Mutating a minibinder against a DUF86 domain-containing protein

The target is a DUF86 domain-containing protein from Candidatus Beckwithbacteria.

Target sequence: MALDRDQINQKLAQLEDYLKQLAQLKSEPKSSFTESSLVELAAERGIYKACQQTIDIAQSLNAELGFGPPRFYRDLFTQLGKKGVISKKLQLKLEKMAGLRNKLAHEYAKVNPEEIYQIITQDYQDLIDFSRTVARYLKTLPKQAADIVNRNQHH

Starting binder sequence: SSSEEAALSETLQSLAEMYREVRRKRRAAADEGGEDGEEEAEELQQLEEQILDAIFQLAIQLLQLRRQ

Here is the predicted structure of the unmutated complex.
């Protein structure tokens, strides 16, 4: 699939919406995060959606940069760090997040309510940082006729 | 708004019950195994994900109503 900056910007907007929704859950007291409670289930699902969207954005960026398909989702962020799109510090945090997404996709991997609460209150900032970093990165790229032609053909 | 909040809360409770039942059925299908068991488990997992998506969206709406 050809890279489309407008498509990546649409994915960034969706990620931002997920992050705003997750921020609503931050206001809930820790006692609301019990196993399978509505707040815990909503947080789990919201975190999964935000992580998946982050991975999808990273996949699109890796394709633009000419990297081959990675064996593991964490390699997407390794490659972005290597290319200087994201900082090394942010790269390492997002590699850990790729592991979290895999845990949430597989029920046998245990992510307890205390971990969900910690992610909501402390760790989701890394996804905000990623979104902002990618938005700035896209602004540094020269506009290309291919971006306009692809938009007219499909979007 | 008290009536709208109560209706949304009841919907979320019903969705949570539905999620638990579908998860139970998915786990049973996965434990059965074989090609048919794995196929059923995949179908039920897609349904679980749809229910979780609904819970996520509606829970956010409920929290917003409570804060108005």
């Amino acid at each position: 699939m050809a890279l489309d900056r407008d498509q990546i910007n649409q994915k960034l907007a969706q990620l931002e919406d997920y992050l705003k929704q997750l921020a609503q859950l931050k206001s809930e007291p820790k006692s609301s995060f019990t196993e399978s409670s509505l707040v815990e289930l909503a947080a789990e699902r919201g975190i999964y959606k935000a992580c998946q969207q982050t991975i999808d954005i990273a996949q699109s960026l890796n394709a633009e940069l000419g990297f081959g398909p990675p064996r593991f989702y964490r390699d997407l962020f390794t490659q972005l760090g290597k290319k200087g799109v994201i900082s090394k510090k942010l790269q390492l945090k997002l590699e850990k997040m790729a592991g979290l997404r895999n845990k949430l996709a597989h029920e046998y991997a245990k992510v307890n309510p205390e971990e969900i609460y910690q992610i909501i209150t402390q760790d989701y900032q890394d996804l905000i940082d990623f979104s902002r970093t990618v938005a700035r990165y896209l602004k540094t790229l020269p506009k290309q006729a291919a971006d306009i032609v692809n938009r007219n053909q499909h979007h | 708004s008290s009536s709208e909040e109560a209706a949304l809360s009841e919907t979320l409770q019903s969705l949570a019950e539905m999620y638990r039942e579908v998860r139970r059925k998915r786990r049973a299908a996965a434990d059965e195994g074989g090609e048919d068991g794995e196929e059923e488990a995949e179908e039920l997992q897609q349904l679980e994900e749809q229910i979780l998506d609904a819970i996520f969206q509606l829970a956010i709406q409920l929290l917003q109503l409570r804060r108005q």

All structures here are computer models of the target with its binder, and every outcome is a prediction drawn from them, not a measurement.

1. R26P replaces an arginine in the binder's first helix that forms a salt bridge with target E107. The variant is level with the starting design by the score and is set aside. Proline makes no lasting target contact, and binder R27 also loses its bridge to E107, which suggests that these charge pairs contribute little.

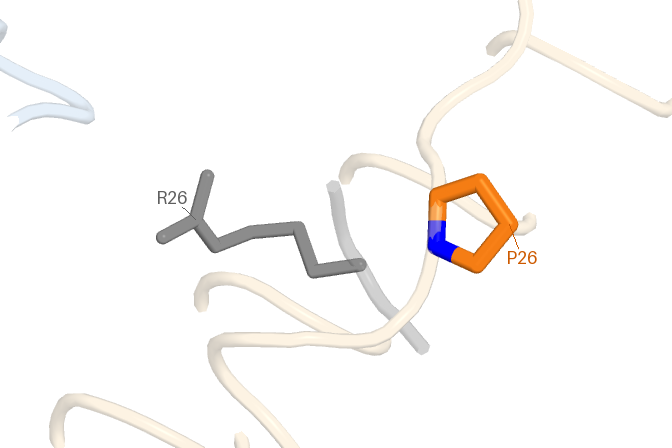
Close-up of R26P with the old binder laid onto the new pose, showing the old side chain in gray and the new in orange, with no target residue (blue in the close-ups) near enough to be drawn. These views use one predicted model apiece and draw its polar contacts as dashes; the text follows the consensus of the predictions, so the two can differ.

2. R23H changes a first-helix arginine that only grazes target S36. Predicted binding is about the same, and the mutation is dropped. Histidine brushes target E107 instead, while binder R20 loses its hydrogen bond to the target's S36 backbone and binder F56 slips off target Y18. Neither contact appears essential.

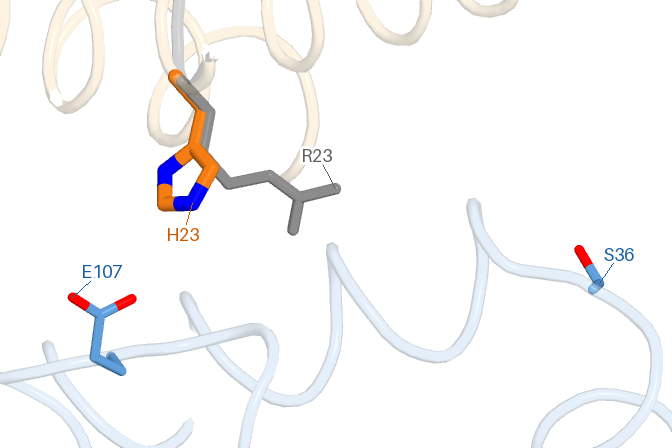
R23H shown with target S36 and E107.

3. E49Q removes the charge from a glutamate in the binder's second helix that lightly touches target R45. The predicted stability of the complex hardly moves, so E49 stays. Glutamine lies against R45 and hydrogen-bonds to it, while the binder's R20 hydrogen bond disappears. The new bond may simply make up for the lost attraction between opposite charges.

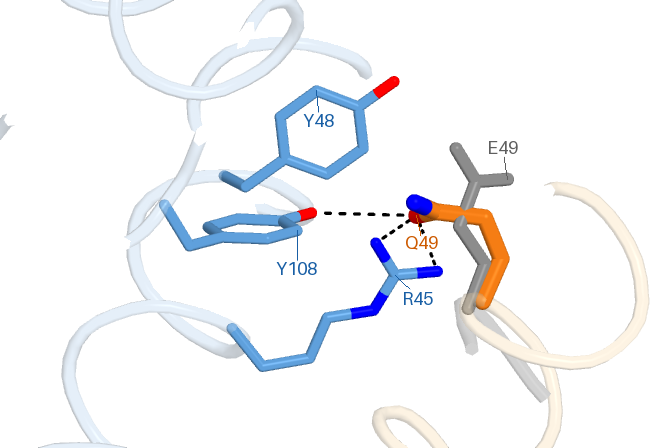
E49Q shown with target R45, Y48 and Y108.

4. R67F alters the end of the second helix, where arginine hydrogen-bonds to both the side chain and backbone of target Q24 and forms a salt bridge with target E28. The mutation is predicted to destabilize the complex and is rejected. Phenylalanine merely skims E28, and binder I60 loses contact with Q24. New contacts from binder E49 to target R45 and binder D53 to target K49 do not compensate. The likely cause is that a nonpolar ring cannot supply the charge and hydrogen bond donors this polar patch accepts.

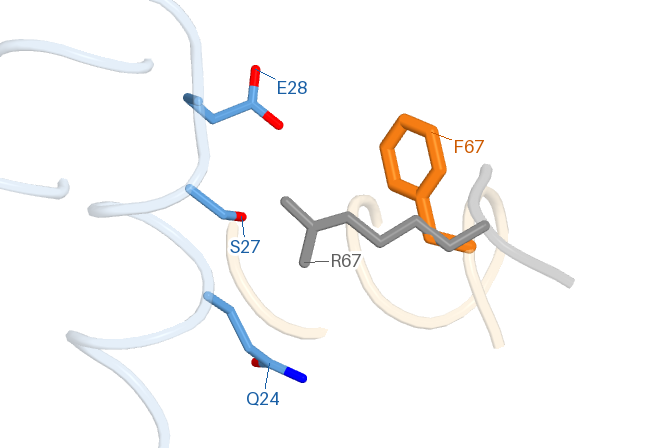
R67F shown with target Q24, S27 and E28.

5. L52V shortens a second-helix leucine that rests against target L41 and R45. This variant is far inferior by the score and is discarded. The model cannot place the binder reliably, so there are no new contacts to interpret. Valine may be too short to reach the target here, and its branching near the backbone also suits a helix less well.

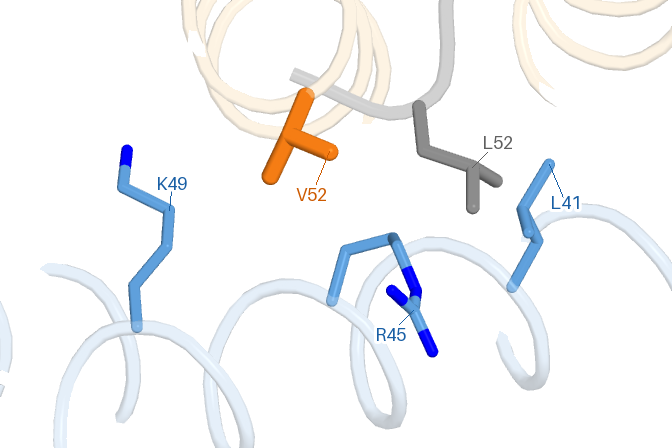
L52V shown with target L41, R45 and K49.

6. R26L puts a hydrophobic side chain in place of the first-helix arginine paired with target E107. Predicted binding stays close to that of the starting design, which is retained. Leucine finds no stable partner. The binder also loses the R27 salt bridge, the R20 hydrogen bond and the contact between its L63 and target L25, all apparently at little cost.

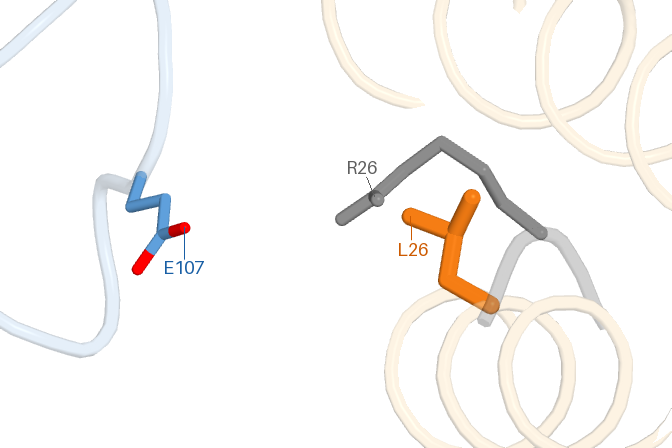
R26L shown with target E107.

7. Y19H swaps a first-helix tyrosine lying against target L41 for a smaller ring. The two designs are comparable by the score, and Y19 stays. Histidine still meets L41, though binder R20 and F56 let go of target S36 and Y18, respectively. Either ring seems able to cover this leucine.

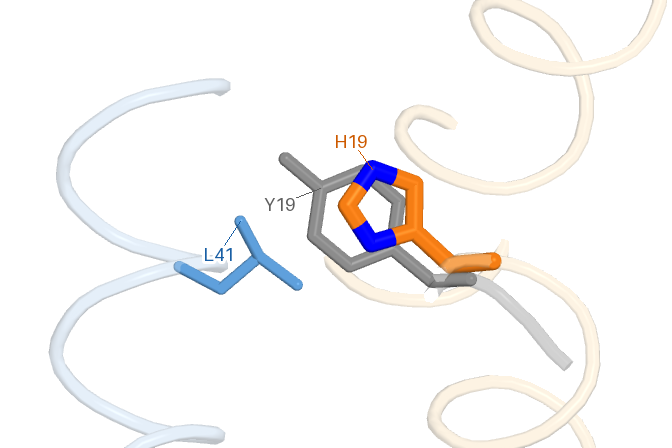
Y19H shown with target L41.

8. R26I exchanges the arginine that bridges to target E107 for a branched hydrophobic residue. The complex is predicted to be about as stable as before, and the mutation is not kept. Isoleucine holds no target contact, but binder R23 takes up a salt bridge with E107. The binder's R20 bond to S36 and F56 contact with Y18 lapse again. With proline, leucine and isoleucine all tolerated, position 26 looks peripheral.

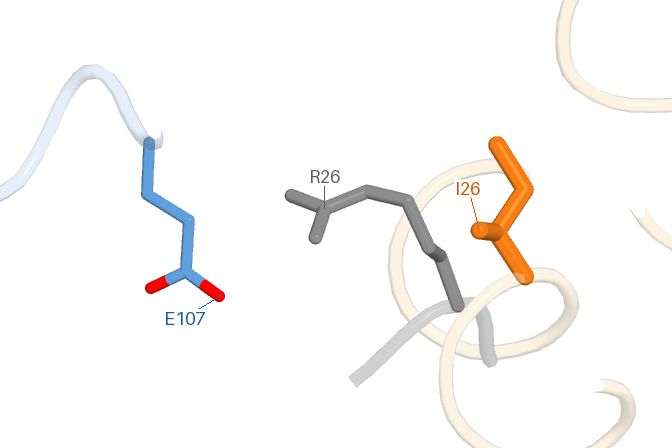
R26I shown with target E107.

9. I60V trims a methyl group from a second-helix isoleucine nestled against target Q21, Q24 and L25. The mutation is predicted to boost binding, and this variant becomes the best design so far. Valine touches the same residues, while the binder's R20 hydrogen bond and R27 salt bridge are lost. The contacts do not explain the gain, although a smaller side chain might let the helix settle more comfortably against the target.

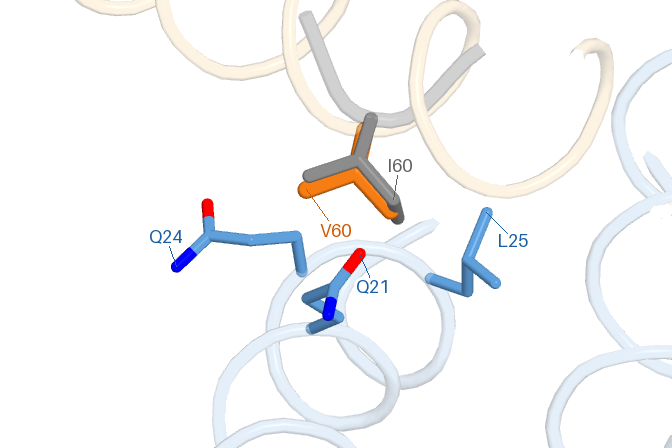
I60V shown with target Q21, Q24 and L25.

10. R23K, made on the I60V design, keeps the positive charge at a first-helix position that makes only glancing contact with target S36. Predicted binding is essentially unchanged, so R23 remains. Lysine has no persistent target contact. As with histidine earlier, there seems to be little to lose here.

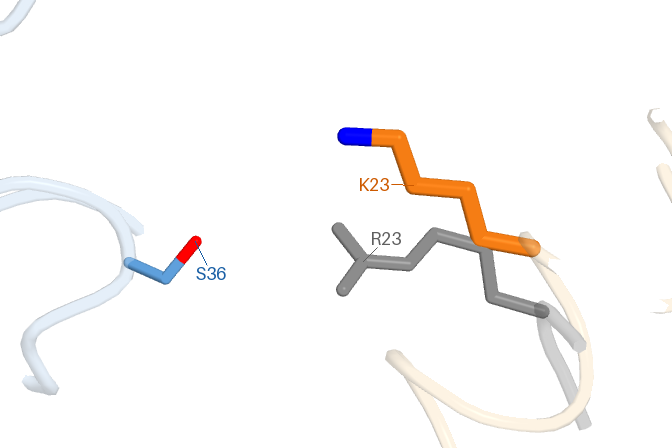
R23K shown with target S36.

11. Q64S shortens a glutamine late in the second helix that leans on target Q24. By the score, the variant is on a par with the best design so far, and it is not adopted. Serine no longer holds on to the target, and binder L52 loses its contact with target L41. The Q64 contact is probably a minor one.

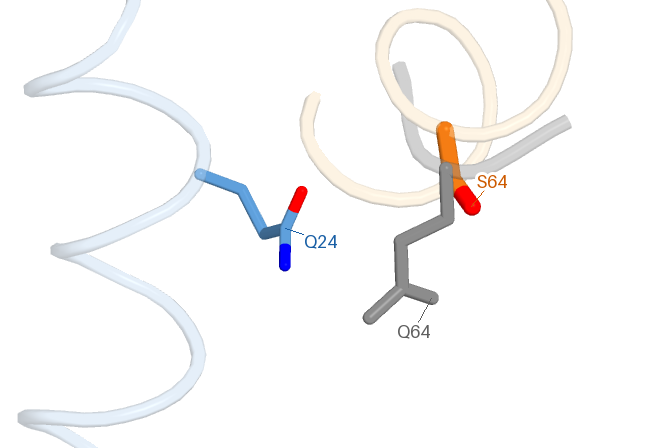
Q64S shown with target Q24.

12. D53W replaces a second-helix aspartate that forms salt bridges with target R45 and K49 and also sits against K49. The mutation is predicted to diminish binding and is rejected. Tryptophan contacts target Y18 and K49, but the salt bridges are gone and binder V60 parts from target L25. A small acidic residue evidently suits this positive patch in the model, probably because added nonpolar surface cannot replace the charge pairing.

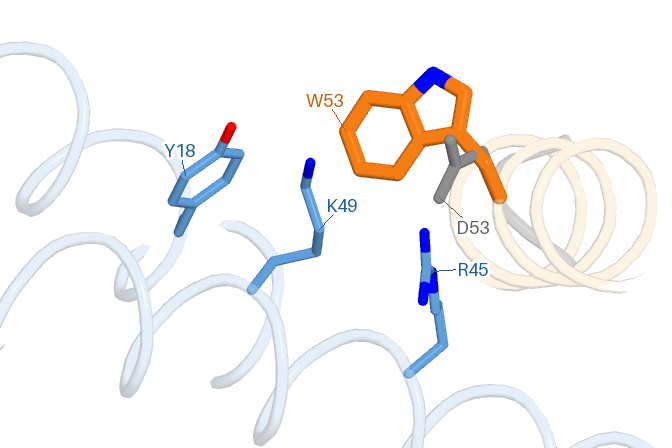
D53W shown with target Y18, R45 and K49.

13. F56W enlarges the ring in the middle of the second helix, which in the best design so far fits among target Y18, Q21, L25, A42, R45 and G46. The variant is inferior by the score, and F56 is retained. Tryptophan gains target L22 and loses Y18, while binder V60 loses target L25. The small A42 and G46 presumably leave a hollow that accommodates phenylalanine, and the larger ring may disturb the neighboring packing.

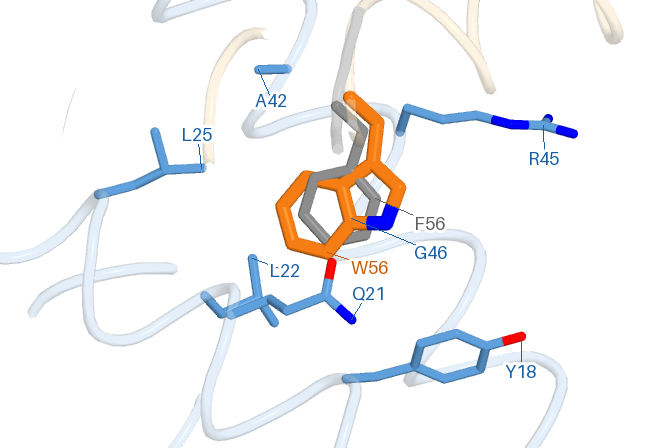
F56W shown with target Y18, Q21, L22, L25, A42, R45 and G46.

14. Q45K adds a positive charge at a second-helix position of the binder that has no regular target contact. It is predicted neither to stabilize nor to destabilize the complex appreciably, and it is left out. Lysine just grazes target A105 and forms no salt bridge, so the position probably lies outside the main interface.

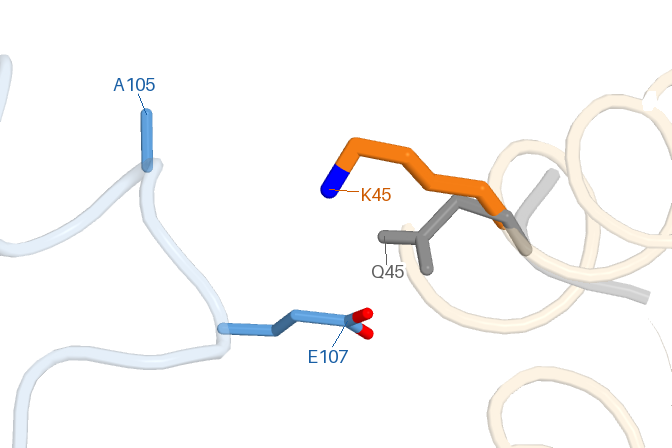
Q45K shown with target A105 and E107.

15. F56H puts a smaller, more polar ring in place of the phenylalanine seated among target Y18, Q21, L25, A42, R45 and G46. It is predicted to diminish binding sharply and is discarded. Histidine keeps Q21, A42, R45 and G46 but reaches neither Y18 nor L25. Elsewhere, binder R26 comes against target E107 and binder E49 leaves target R45. Histidine likely underfills the hollow and buries polar atoms in it. Together with F56W, this suggests that both size and hydrophobicity matter here.

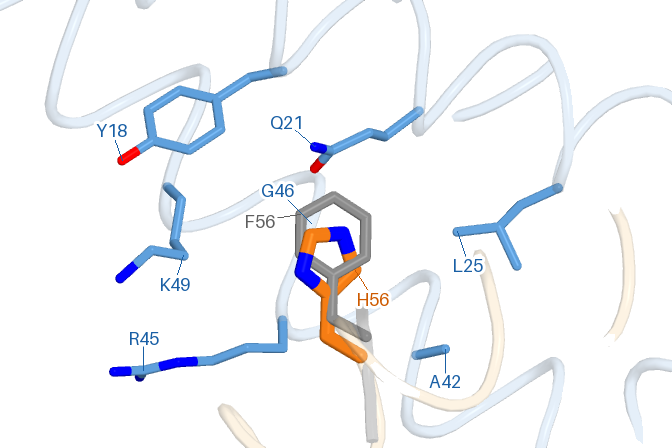
F56H shown with target Y18, Q21, L25, A42, R45, G46 and K49.

16. A59Q lengthens a second-helix alanine that scarcely reaches target A42. The mutation is predicted to stabilize the complex, making A59Q/I60V the best design so far. Glutamine lies against both L38 and A42 of the target. No hydrogen bond is seen for it, so the gain probably comes from filling space that alanine leaves open.

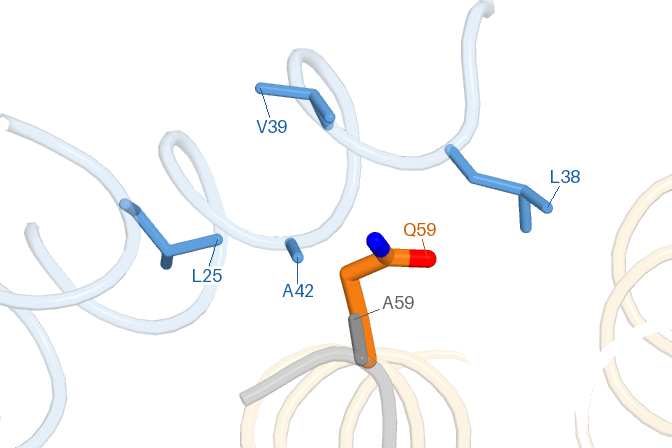
A59Q shown with target L25, L38, V39 and A42.

17. Q59G removes the side chain that now meets target L38 and A42. The variant is inferior to A59Q/I60V by the score, so glutamine stays. Glycine makes no sustained contact with the target. This supports the idea that position 59 needs reach, though glycine's flexibility may also weaken the helix.

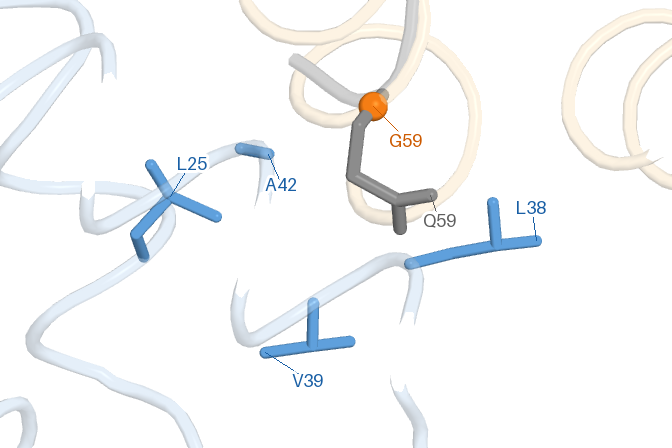
Q59G shown with target L25, L38, V39 and A42.

18. L63T places a small polar residue late in the second helix, where leucine touches target L25 and E28. Predicted binding is much the same, and the mutation is not carried forward. Threonine gives up L25 but stays against E28 and hydrogen-bonds to it. Binder F56 loses target Y18, Q59 loses target L38, and R67 loses its bond to the target's Q24 backbone. The new hydrogen bond may offset these losses.

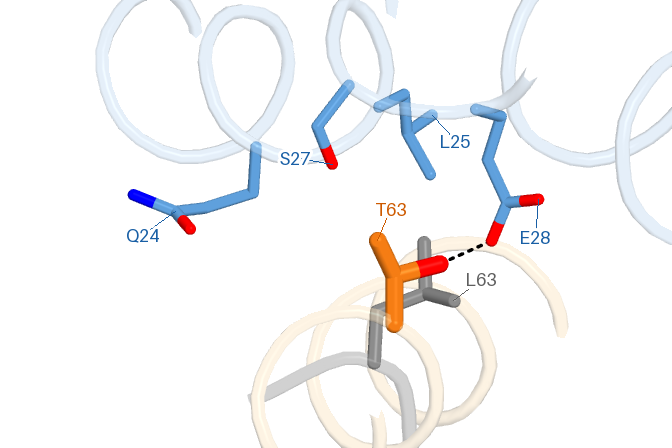
L63T shown with target Q24, L25, S27 and E28.

The best design overall is A59Q/I60V. It is far superior to the starting design by the score, and its interface is predicted with confidence.

Final binder sequence: SSSEEAALSETLQSLAEMYREVRRKRRAAADEGGEDGEEEAEELQQLEEQILDAIFQLQVQLLQLRRQ

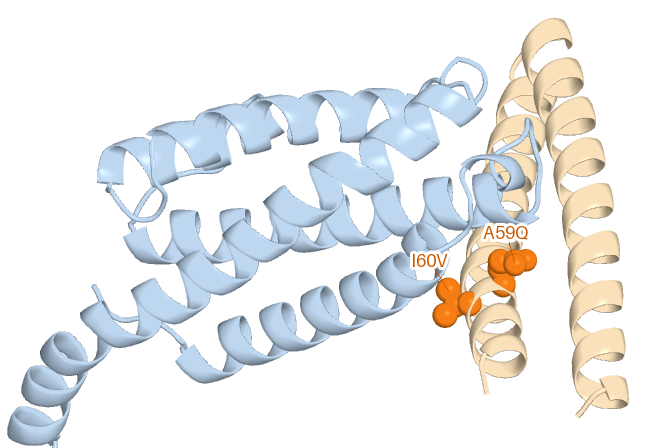
The whole final complex, with the target in pale blue, the binder in pale orange and the A59Q and I60V side chains as orange spheres.

For this target, the predictions favor an interface carried by the binder's second helix. At its center, they favor phenylalanine at 56, in the hollow around target A42 and G46, and leucine at 52, against target R45. Position 59 does best with a side chain long enough to reach target L38 and A42, as glutamine does, while position 60 prefers valine to isoleucine against target Q21, Q24 and L25. Complementary charges flank this core: binder D53 faces target R45 and K49, and binder R67 faces target E28 and Q24.

Binder L12, Y19 and I55 add contacts with target L38, L41 and A42, although only Y19 is varied here, and it tolerates histidine. Binder positions 23, 26, 45, 49, 63 and 64 accept the substitutions tried with little predicted effect. The predictions argue against valine at 52, a larger or more polar ring at 56, glycine at 59, and aromatic residues in place of the charges at 53 and 67.